User: The target is the N-terminal DNA-binding domain of an Oscillospiraceae iron-dependent repressor: MKQRRVTHLRYLMTIYELGQVMPEVGAAAVARTLNVSCPSVTRMLGVLMGKGLVVRERYGKIYLTDSGFLLARGFQEKVCTLQRLIPAMDLCLTQEELLETACLLAAALPQHVLEKAGK
The starting nanobody, numbered sequentially along its chain, is: EVQLVESGGGLVQPGGSLRLSCAASDYTSGLYNVGWYRQAPGKGREFVAAIMDYGSTHYADSVKGRFTISRDNSKNTVYLQMNSLRAEDTAVYYCAAVSKDYPLETYWGQGTQVTVSS

Predicted structure:
Amino acid sequence: MKQRRVTHLRYLMTIYELGQVMPEVGAAAVARTLNVSCPSVTRMLGVLMGKGLVVRERYGKIYLTDSGFLLARGFQEKVCTLQRLIPAMDLCLTQEELLETACLLAAALPQHVLEKAGK
Amino acid sequence: EVQLVESGGGLVQPGGSLRLSCAASDYTSGLYNVGWYRQAPGKGREFVAAIMDYGSTHYADSVKGRFTISRDNSKNTVYLQMNSLRAEDTAVYYCAAVSKDYPLETYWGQGTQVTVSS
Repeated sequence: MKQRRVTHLRYLMTIYELGQVMPEVGAAAVARTLNVSCPSVTRMLGVLMGKGLVVRERYGKIYLTDSGFLLARGFQEKVCTLQRLIPAMDLCLTQEELLETACLLAAALPQHVLEKAGK
Repeated sequence: EVQLVESGGGLVQPGGSLRLSCAASDYTSGLYNVGWYRQAPGKGREFVAAIMDYGSTHYADSVKGRFTISRDNSKNTVYLQMNSLRAEDTAVYYCAAVSKDYPLETYWGQGTQVTVSS
């Protein structure tokens, strides 16, 4: 259950992050960023559209809805904060393990918890 | 406030090369996700290339194979290596980035001029 939610939030965050630095976000850019296949991205976009979190235009442009945007931005803020805080625990994580740990924890923590710690 | 500083622009002949750099003006700021854009006189701003914090790179079709975006985390700097330059690459080049030390919003630099002329 939480594993599926983390995966959905990671997709939303990736779409959001690409949109911060690119004018248009397509499935290929998402696939390259997440290191997954384009068919996998297409299937997940269908799920996210069904949840009202993304919209896909003809010819492949992806946009977040207002709800998708709020979830993505909130998740990104938590993940980035945790990526700064977790290394202080001296756990010797690889970059991939750090990201995975930060994402799992960000999905589990109440929304307000990191507001103080992010300072 | 975070300011991005582009450098490395200049005048170059067709077929030549330039390397642009993008760094935060605040020494303690790191760059997260970074993109390069360009704007020629009388035209709109055009996407060139982007590099994500985890290393993935993305290019406009017009520059694929000629431009390479890269990052040096030890210097908190992102580079755009531009090879085989053409007259149509003439533009002001802007870097856009998300700062690690400030709110996760996109910040823009003031631009660096690249001119490709005989």

Reply: Every structure and binding outcome here comes from prediction, not measurement.

User: What happens in the first trial, with serine in place of the binder's Thr106?

Reply: It scores below the starting design. This CDR3 threonine only grazes target Gln20, yet without its methyl group the binder cannot be placed reliably. So faint a contact does not explain the loss.

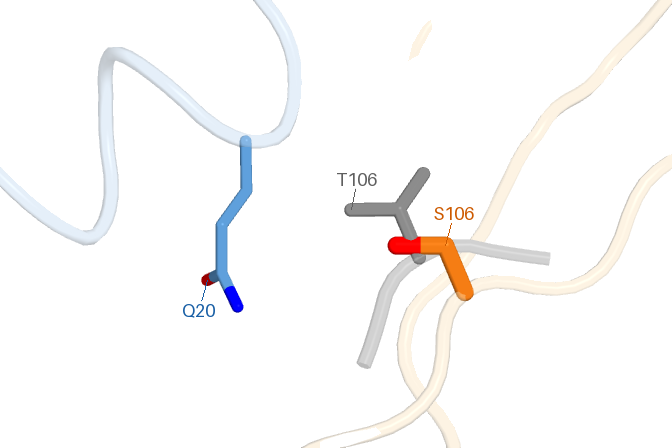
Serine in place of Thr106 near Gln20, with the old side chain gray, the new one orange and the target blue. Throughout, dashed lines are the polar contacts of just the one model drawn; a bond that most other predictions lack is treated as absent in the text.

User: What about lysine in place of Ser56, tryptophan in place of Val98 and aspartate in place of Thr106?

Reply: The modelled interface deteriorates sharply, leaving no dependable pose. Originally, binder Ser56 hydrogen-bonds to target Thr33, while Val98 rests against target Gln20. Larger side chains may crowd both spots, but no single mutation can be blamed.

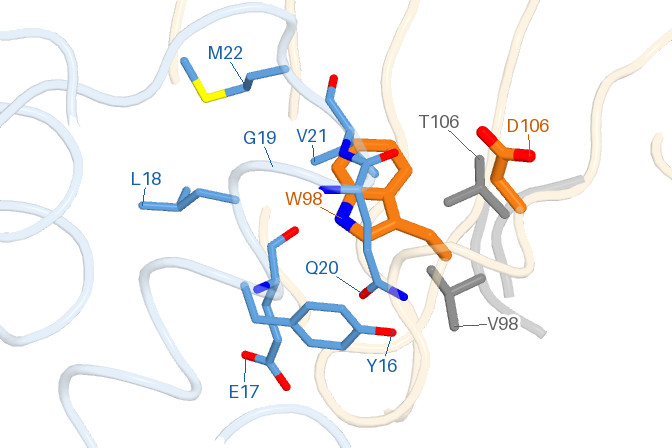
Tryptophan in place of Val98 and aspartate in place of Thr106, overlaid on the earlier pose beside target Tyr16 through Met22.

User: And phenylalanine in place of Gly35, histidine in place of Tyr54 and arginine in place of Ser56?

Reply: This is a large predicted loss. In the starting binder, Gly35 skims target Val21, Tyr54 meets target Leu99 and hydrogen-bonds to Gln83, and Ser56 bonds to target Thr33. Added bulk could obstruct the fit, though the variant's placement is too uncertain to tell.

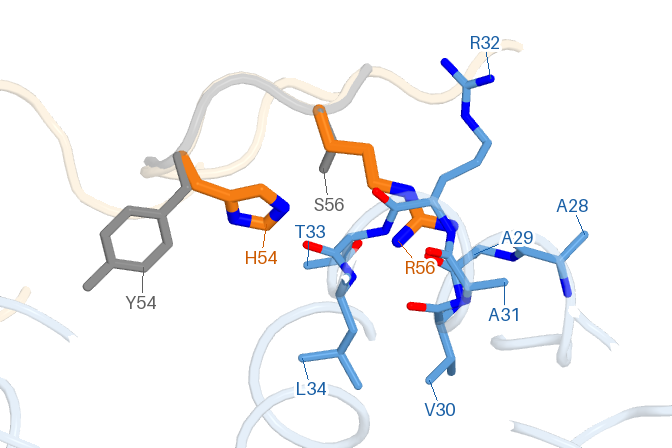
Histidine in place of Tyr54 and arginine in place of Ser56, overlaid on the earlier pose beside target Ala28 through Leu34.

User: How does glutamate in place of Lys100 fare in CDR3?

Reply: It scores about level with the starting design, which stays. The lysine's backbone hydrogen bond to target Arg84 gives way to a glancing contact, and binder Tyr54 loses its bond to target Gln83. Reversing the charge produces no salt bridge with Arg84.

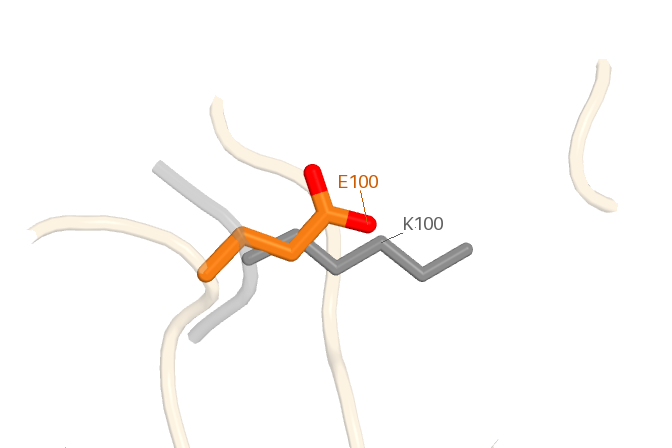
Glutamate in place of Lys100, with no target residue close enough to draw.

User: And arginine in place of Lys100?

Reply: It outperforms the starting design in silico and becomes the best design so far. Arginine also gives up the backbone bond and merely brushes target Arg84. Unlike glutamate, it preserves the bond from binder Tyr54 to target Gln83, but the contacts do not explain its advantage over lysine.

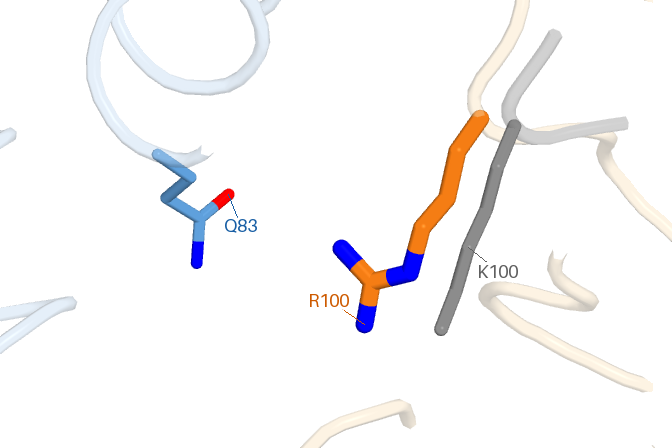
Arginine in place of Lys100, near target Gln83.

User: From there, what about glutamine in place of Tyr32, tryptophan in place of Ser56 and tyrosine in place of Arg100?

Reply: The variant scores far below the best design so far and has no trustworthy pose. Beforehand, binder Tyr32 hydrogen-bonds to target Glu17 and lies against Glu17 and Cys80. Removing that ring, or forcing tryptophan into serine's spot beside target Thr33, might hurt, but the effects cannot be separated.

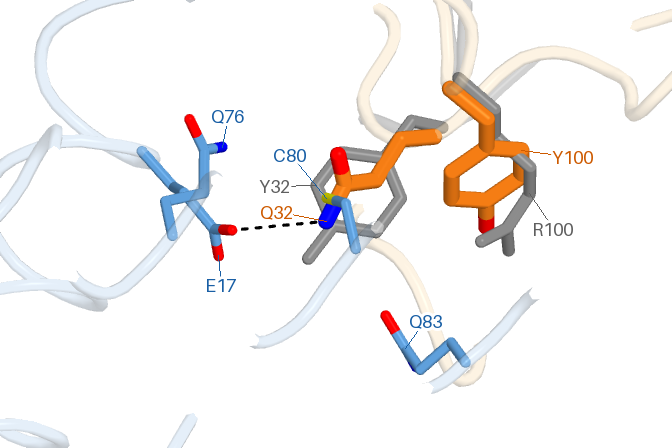
Glutamine in place of Tyr32 and tyrosine in place of Arg100, with target Glu17, Gln76, Cys80 and Gln83.

User: What does leucine in place of Met52 do in CDR2?

Reply: It is expected to enhance affinity, and is carried forward with Arg100. Methionine touches target Glu17, Leu18 and Val21, whereas leucine settles against Leu18 and Thr33. Its shorter, branched shape may suit this partly hydrophobic patch. Elsewhere, binder Tyr32 reaches target Gln76, binder Asn33 trades target Val21 for a hydrogen bond to Gln20, and binder Tyr54 loses its bond to target Gln83.

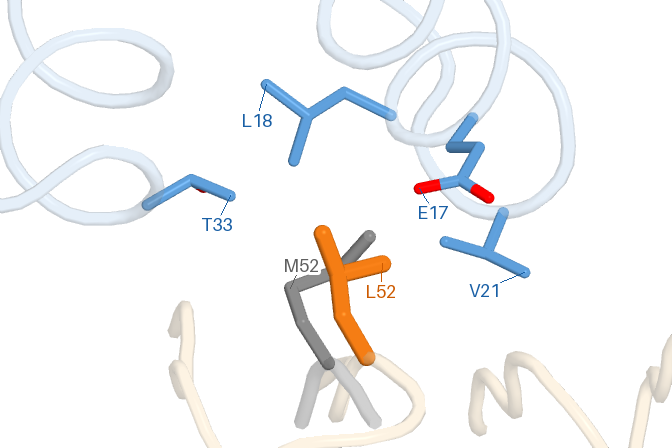
Leucine in place of Met52, among target Glu17, Leu18, Val21 and Thr33.

User: And aspartate in place of the binder's Tyr54?

Reply: Predicted affinity falls steeply, and no reliable pose emerges. The tyrosine leans on target Leu99, and a short, charged aspartate is probably a poor partner for that hydrophobic side chain.

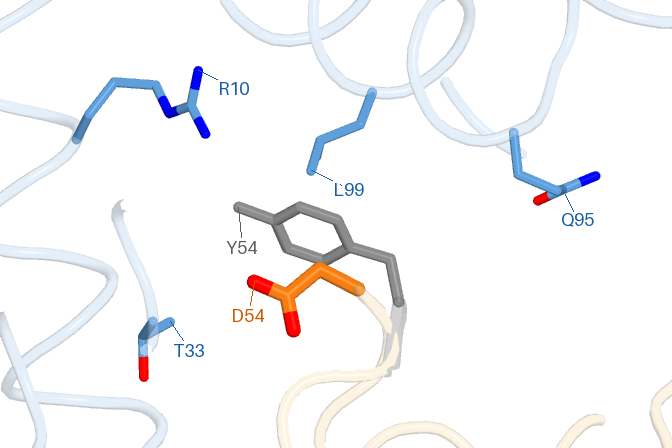
Aspartate in place of Tyr54, with target Arg10, Thr33, Gln95 and Leu99.

User: How about asparagine in place of Tyr102 in CDR3?

Reply: It underperforms in silico. Tyrosine lies against target Glu77, while the smaller asparagine finds no lasting partner. The loop appears to shift: binder Leu104 leaves target Gln76 and Cys80 for Arg73, and binder Pro103 gains a backbone hydrogen bond to target Gln20. The new contacts apparently fail to compensate.

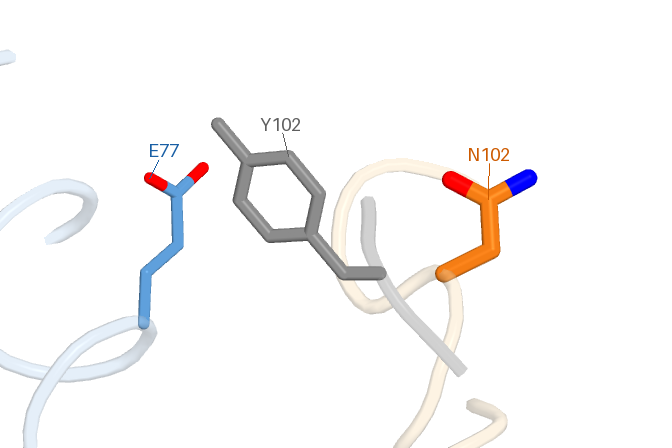
Asparagine in place of Tyr102, near target Glu77.

User: What does arginine in place of Ser56 do alone?

Reply: The modelled interface deteriorates severely. Arginine still touches target Thr33, but exchanges serine's hydrogen bond to it for one to the backbone of target Arg32. Binder Asn33, Tyr102 and Leu104 also lose contacts with target Gln20, Glu77 and Gln76, respectively, although CDR3 forms others. Together with the earlier combinations, this suggests that position 56 needs a small side chain.

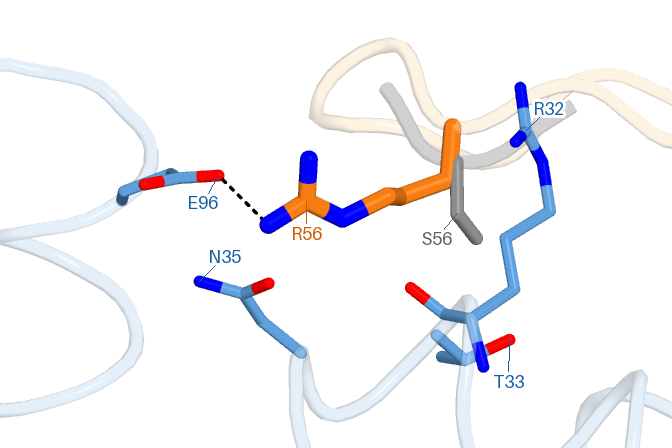
Arginine in place of Ser56, with target Arg32, Thr33, Asn35 and Glu96.

User: What about phenylalanine in place of Leu31, glutamate in place of Asp101 and arginine in place of Tyr102?

Reply: The result is a predicted gain, and all three join the best design so far. Neither Leu31 nor Asp101 has a stable target partner. Now Phe31 lies against target Cys80, Gln83 and Arg84, while the longer Glu101 touches Cys80 and forms a salt bridge with Arg84. Arg102 gives up tyrosine's contact with target Glu77.

Other binder residues rearrange: Arg100 gains a salt bridge to target Glu17 and a hydrogen bond to Gln83, Pro103 meets target Tyr16, and Tyr32 disengages. Added packing and charge pairing plausibly help, but no mutation can be credited individually.

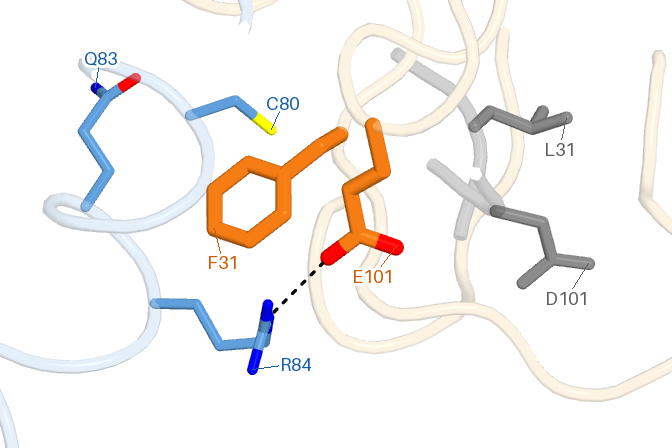
Phenylalanine in place of Leu31 and glutamate in place of Asp101 near target Cys80, Gln83 and Arg84, with the old binder overlaid on the new pose.

User: And leucine in place of Tyr32, aspartate in place of Tyr54 and glycine in place of Pro103?

Reply: This trial scores far below the best design so far, with no convincing placement. Binder Tyr32 has no consistent contact to lose, but Tyr54 by now hydrogen-bonds to target Glu17 and nestles against Glu17, Thr33 and Leu99. Aspartate, already damaging alone, could repel Glu17. Glycine may also loosen the loop where proline meets target Tyr16 and Gln20.

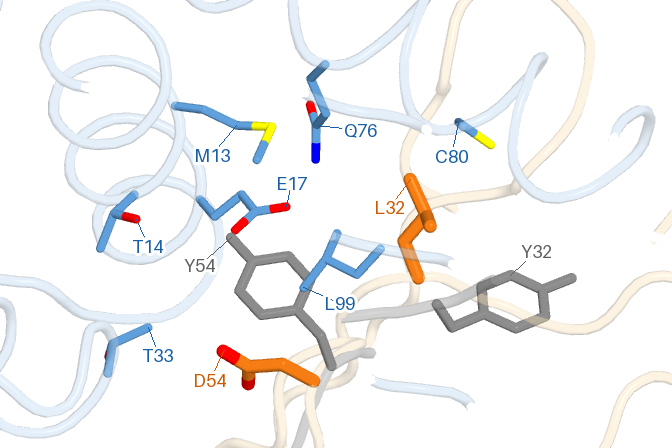
Aspartate in place of Tyr54 and leucine in place of Tyr32, with target residues including Glu17, Thr33, Cys80 and Leu99.

User: How does asparagine in place of Tyr54 compare?

Reply: It is expected to reduce affinity greatly. Asparagine hydrogen-bonds to the backbone of target Thr33 but misses Glu17 and Leu99. Although binder Tyr32 regains its bond to Glu17, binder Ser56 loses its bond to Thr33, and Phe31 slips off target Cys80 and Gln83. Asparagine is neutral, so charge is probably not aspartate's only problem here; reach and packing seem to matter too.

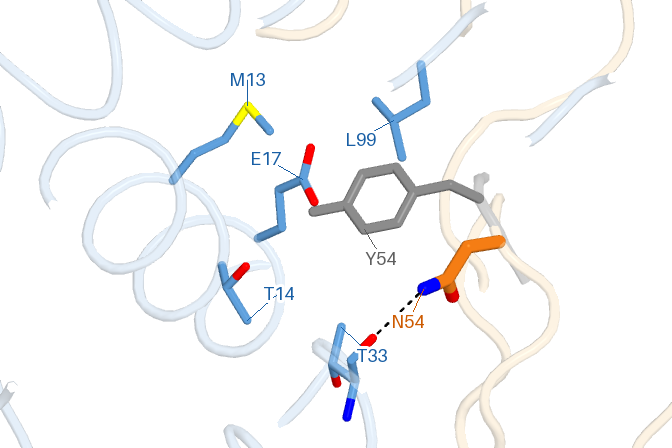
Asparagine in place of Tyr54, with target Met13, Thr14, Glu17, Thr33 and Leu99.

User: And arginine in place of Tyr54?

Reply: It underperforms in silico, though less severely than asparagine. Arginine forms a salt bridge with target Glu17, hydrogen-bonds to Thr14 and touches Thr33, but loses Leu99 and approaches the target's like-charged Arg10. Binder Arg100 loses its own bridge to Glu17, and Phe31 again leaves target Cys80 and Gln83. The new charge pair may simply displace an existing one.

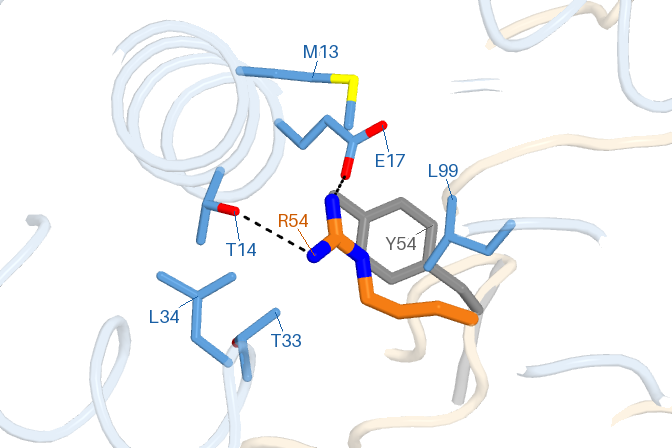
Arginine in place of Tyr54, with target residues including Thr14, Glu17, Thr33 and Leu99.

User: What about phenylalanine in place of Asn33 in CDR1?

Reply: A large predicted loss follows. Asparagine lightly brushes target Glu17, Gln20 and Val21. Phenylalanine presses against Val21, but binder Ser56 separates from target Thr33, and binder Phe31 from target Cys80. The ring may wedge the surfaces apart.

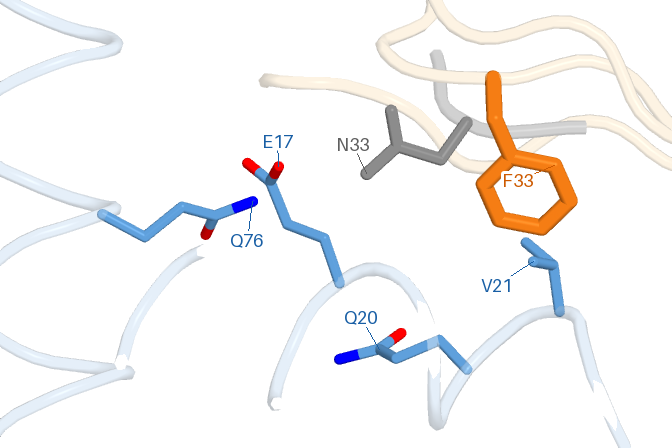
Phenylalanine in place of Asn33, with target Glu17, Gln20, Val21 and Gln76.

User: And arginine in place of the binder's Phe31?

Reply: The prediction is essentially unchanged, so phenylalanine stays. Arginine keeps the contacts with target Cys80 and Gln83 but not Arg84, suggesting that a long side chain can stand in for the ring.

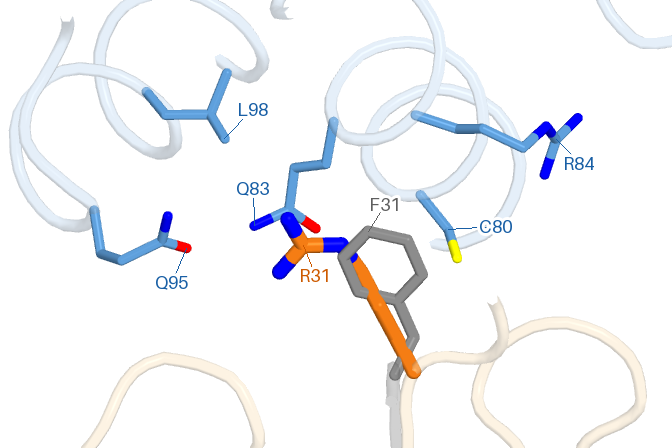
Arginine in place of Phe31, with target residues including Cys80, Gln83 and Arg84.

User: Which design is best overall?

Reply: The one combining Phe31, Leu52, Arg100, Glu101 and Arg102, which scores far above the start and has a confidently predicted interface: EVQLVESGGGLVQPGGSLRLSCAASDYTSGFYNVGWYRQAPGKGREFVAAILDYGSTHYADSVKGRFTISRDNSKNTVYLQMNSLRAEDTAVYYCAAVSRERPLETYWGQGTQVTVSS

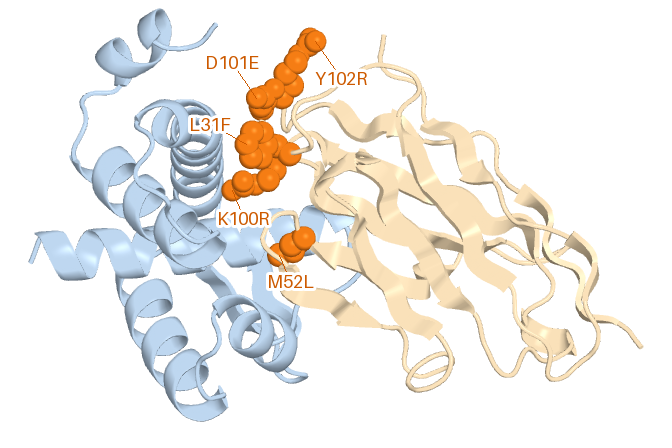
The final complex, with the target pale blue, the binder pale orange and side chains that differ from the start as orange spheres.

User: What does this target want from a binder?

Reply: The predictions favor a close-fitting CDR2: leucine at 52 against target Leu18, tyrosine at 54 spanning target Glu17 and Leu99, and a small hydrogen-bonding serine at 56 beside target Thr33. Binder Tyr37, Phe47, Ala50, Thr57 and His58 cover the target around Val21 to Pro23 and Arg32, though no trial tests alternatives there.

They also favor arginine at 100 and glutamate at 101, paired with target Glu17 and Arg84, and phenylalanine or arginine at 31 against target Cys80 and Gln83. The gain involving 31 and 101 is seen only in combination with Arg102.

The predictions argue against bulk at binder positions 33 and 56, short polar or charged replacements at 54, and serine at 106. A new contact seems worthwhile only when the rest of the modelled interface can accommodate it.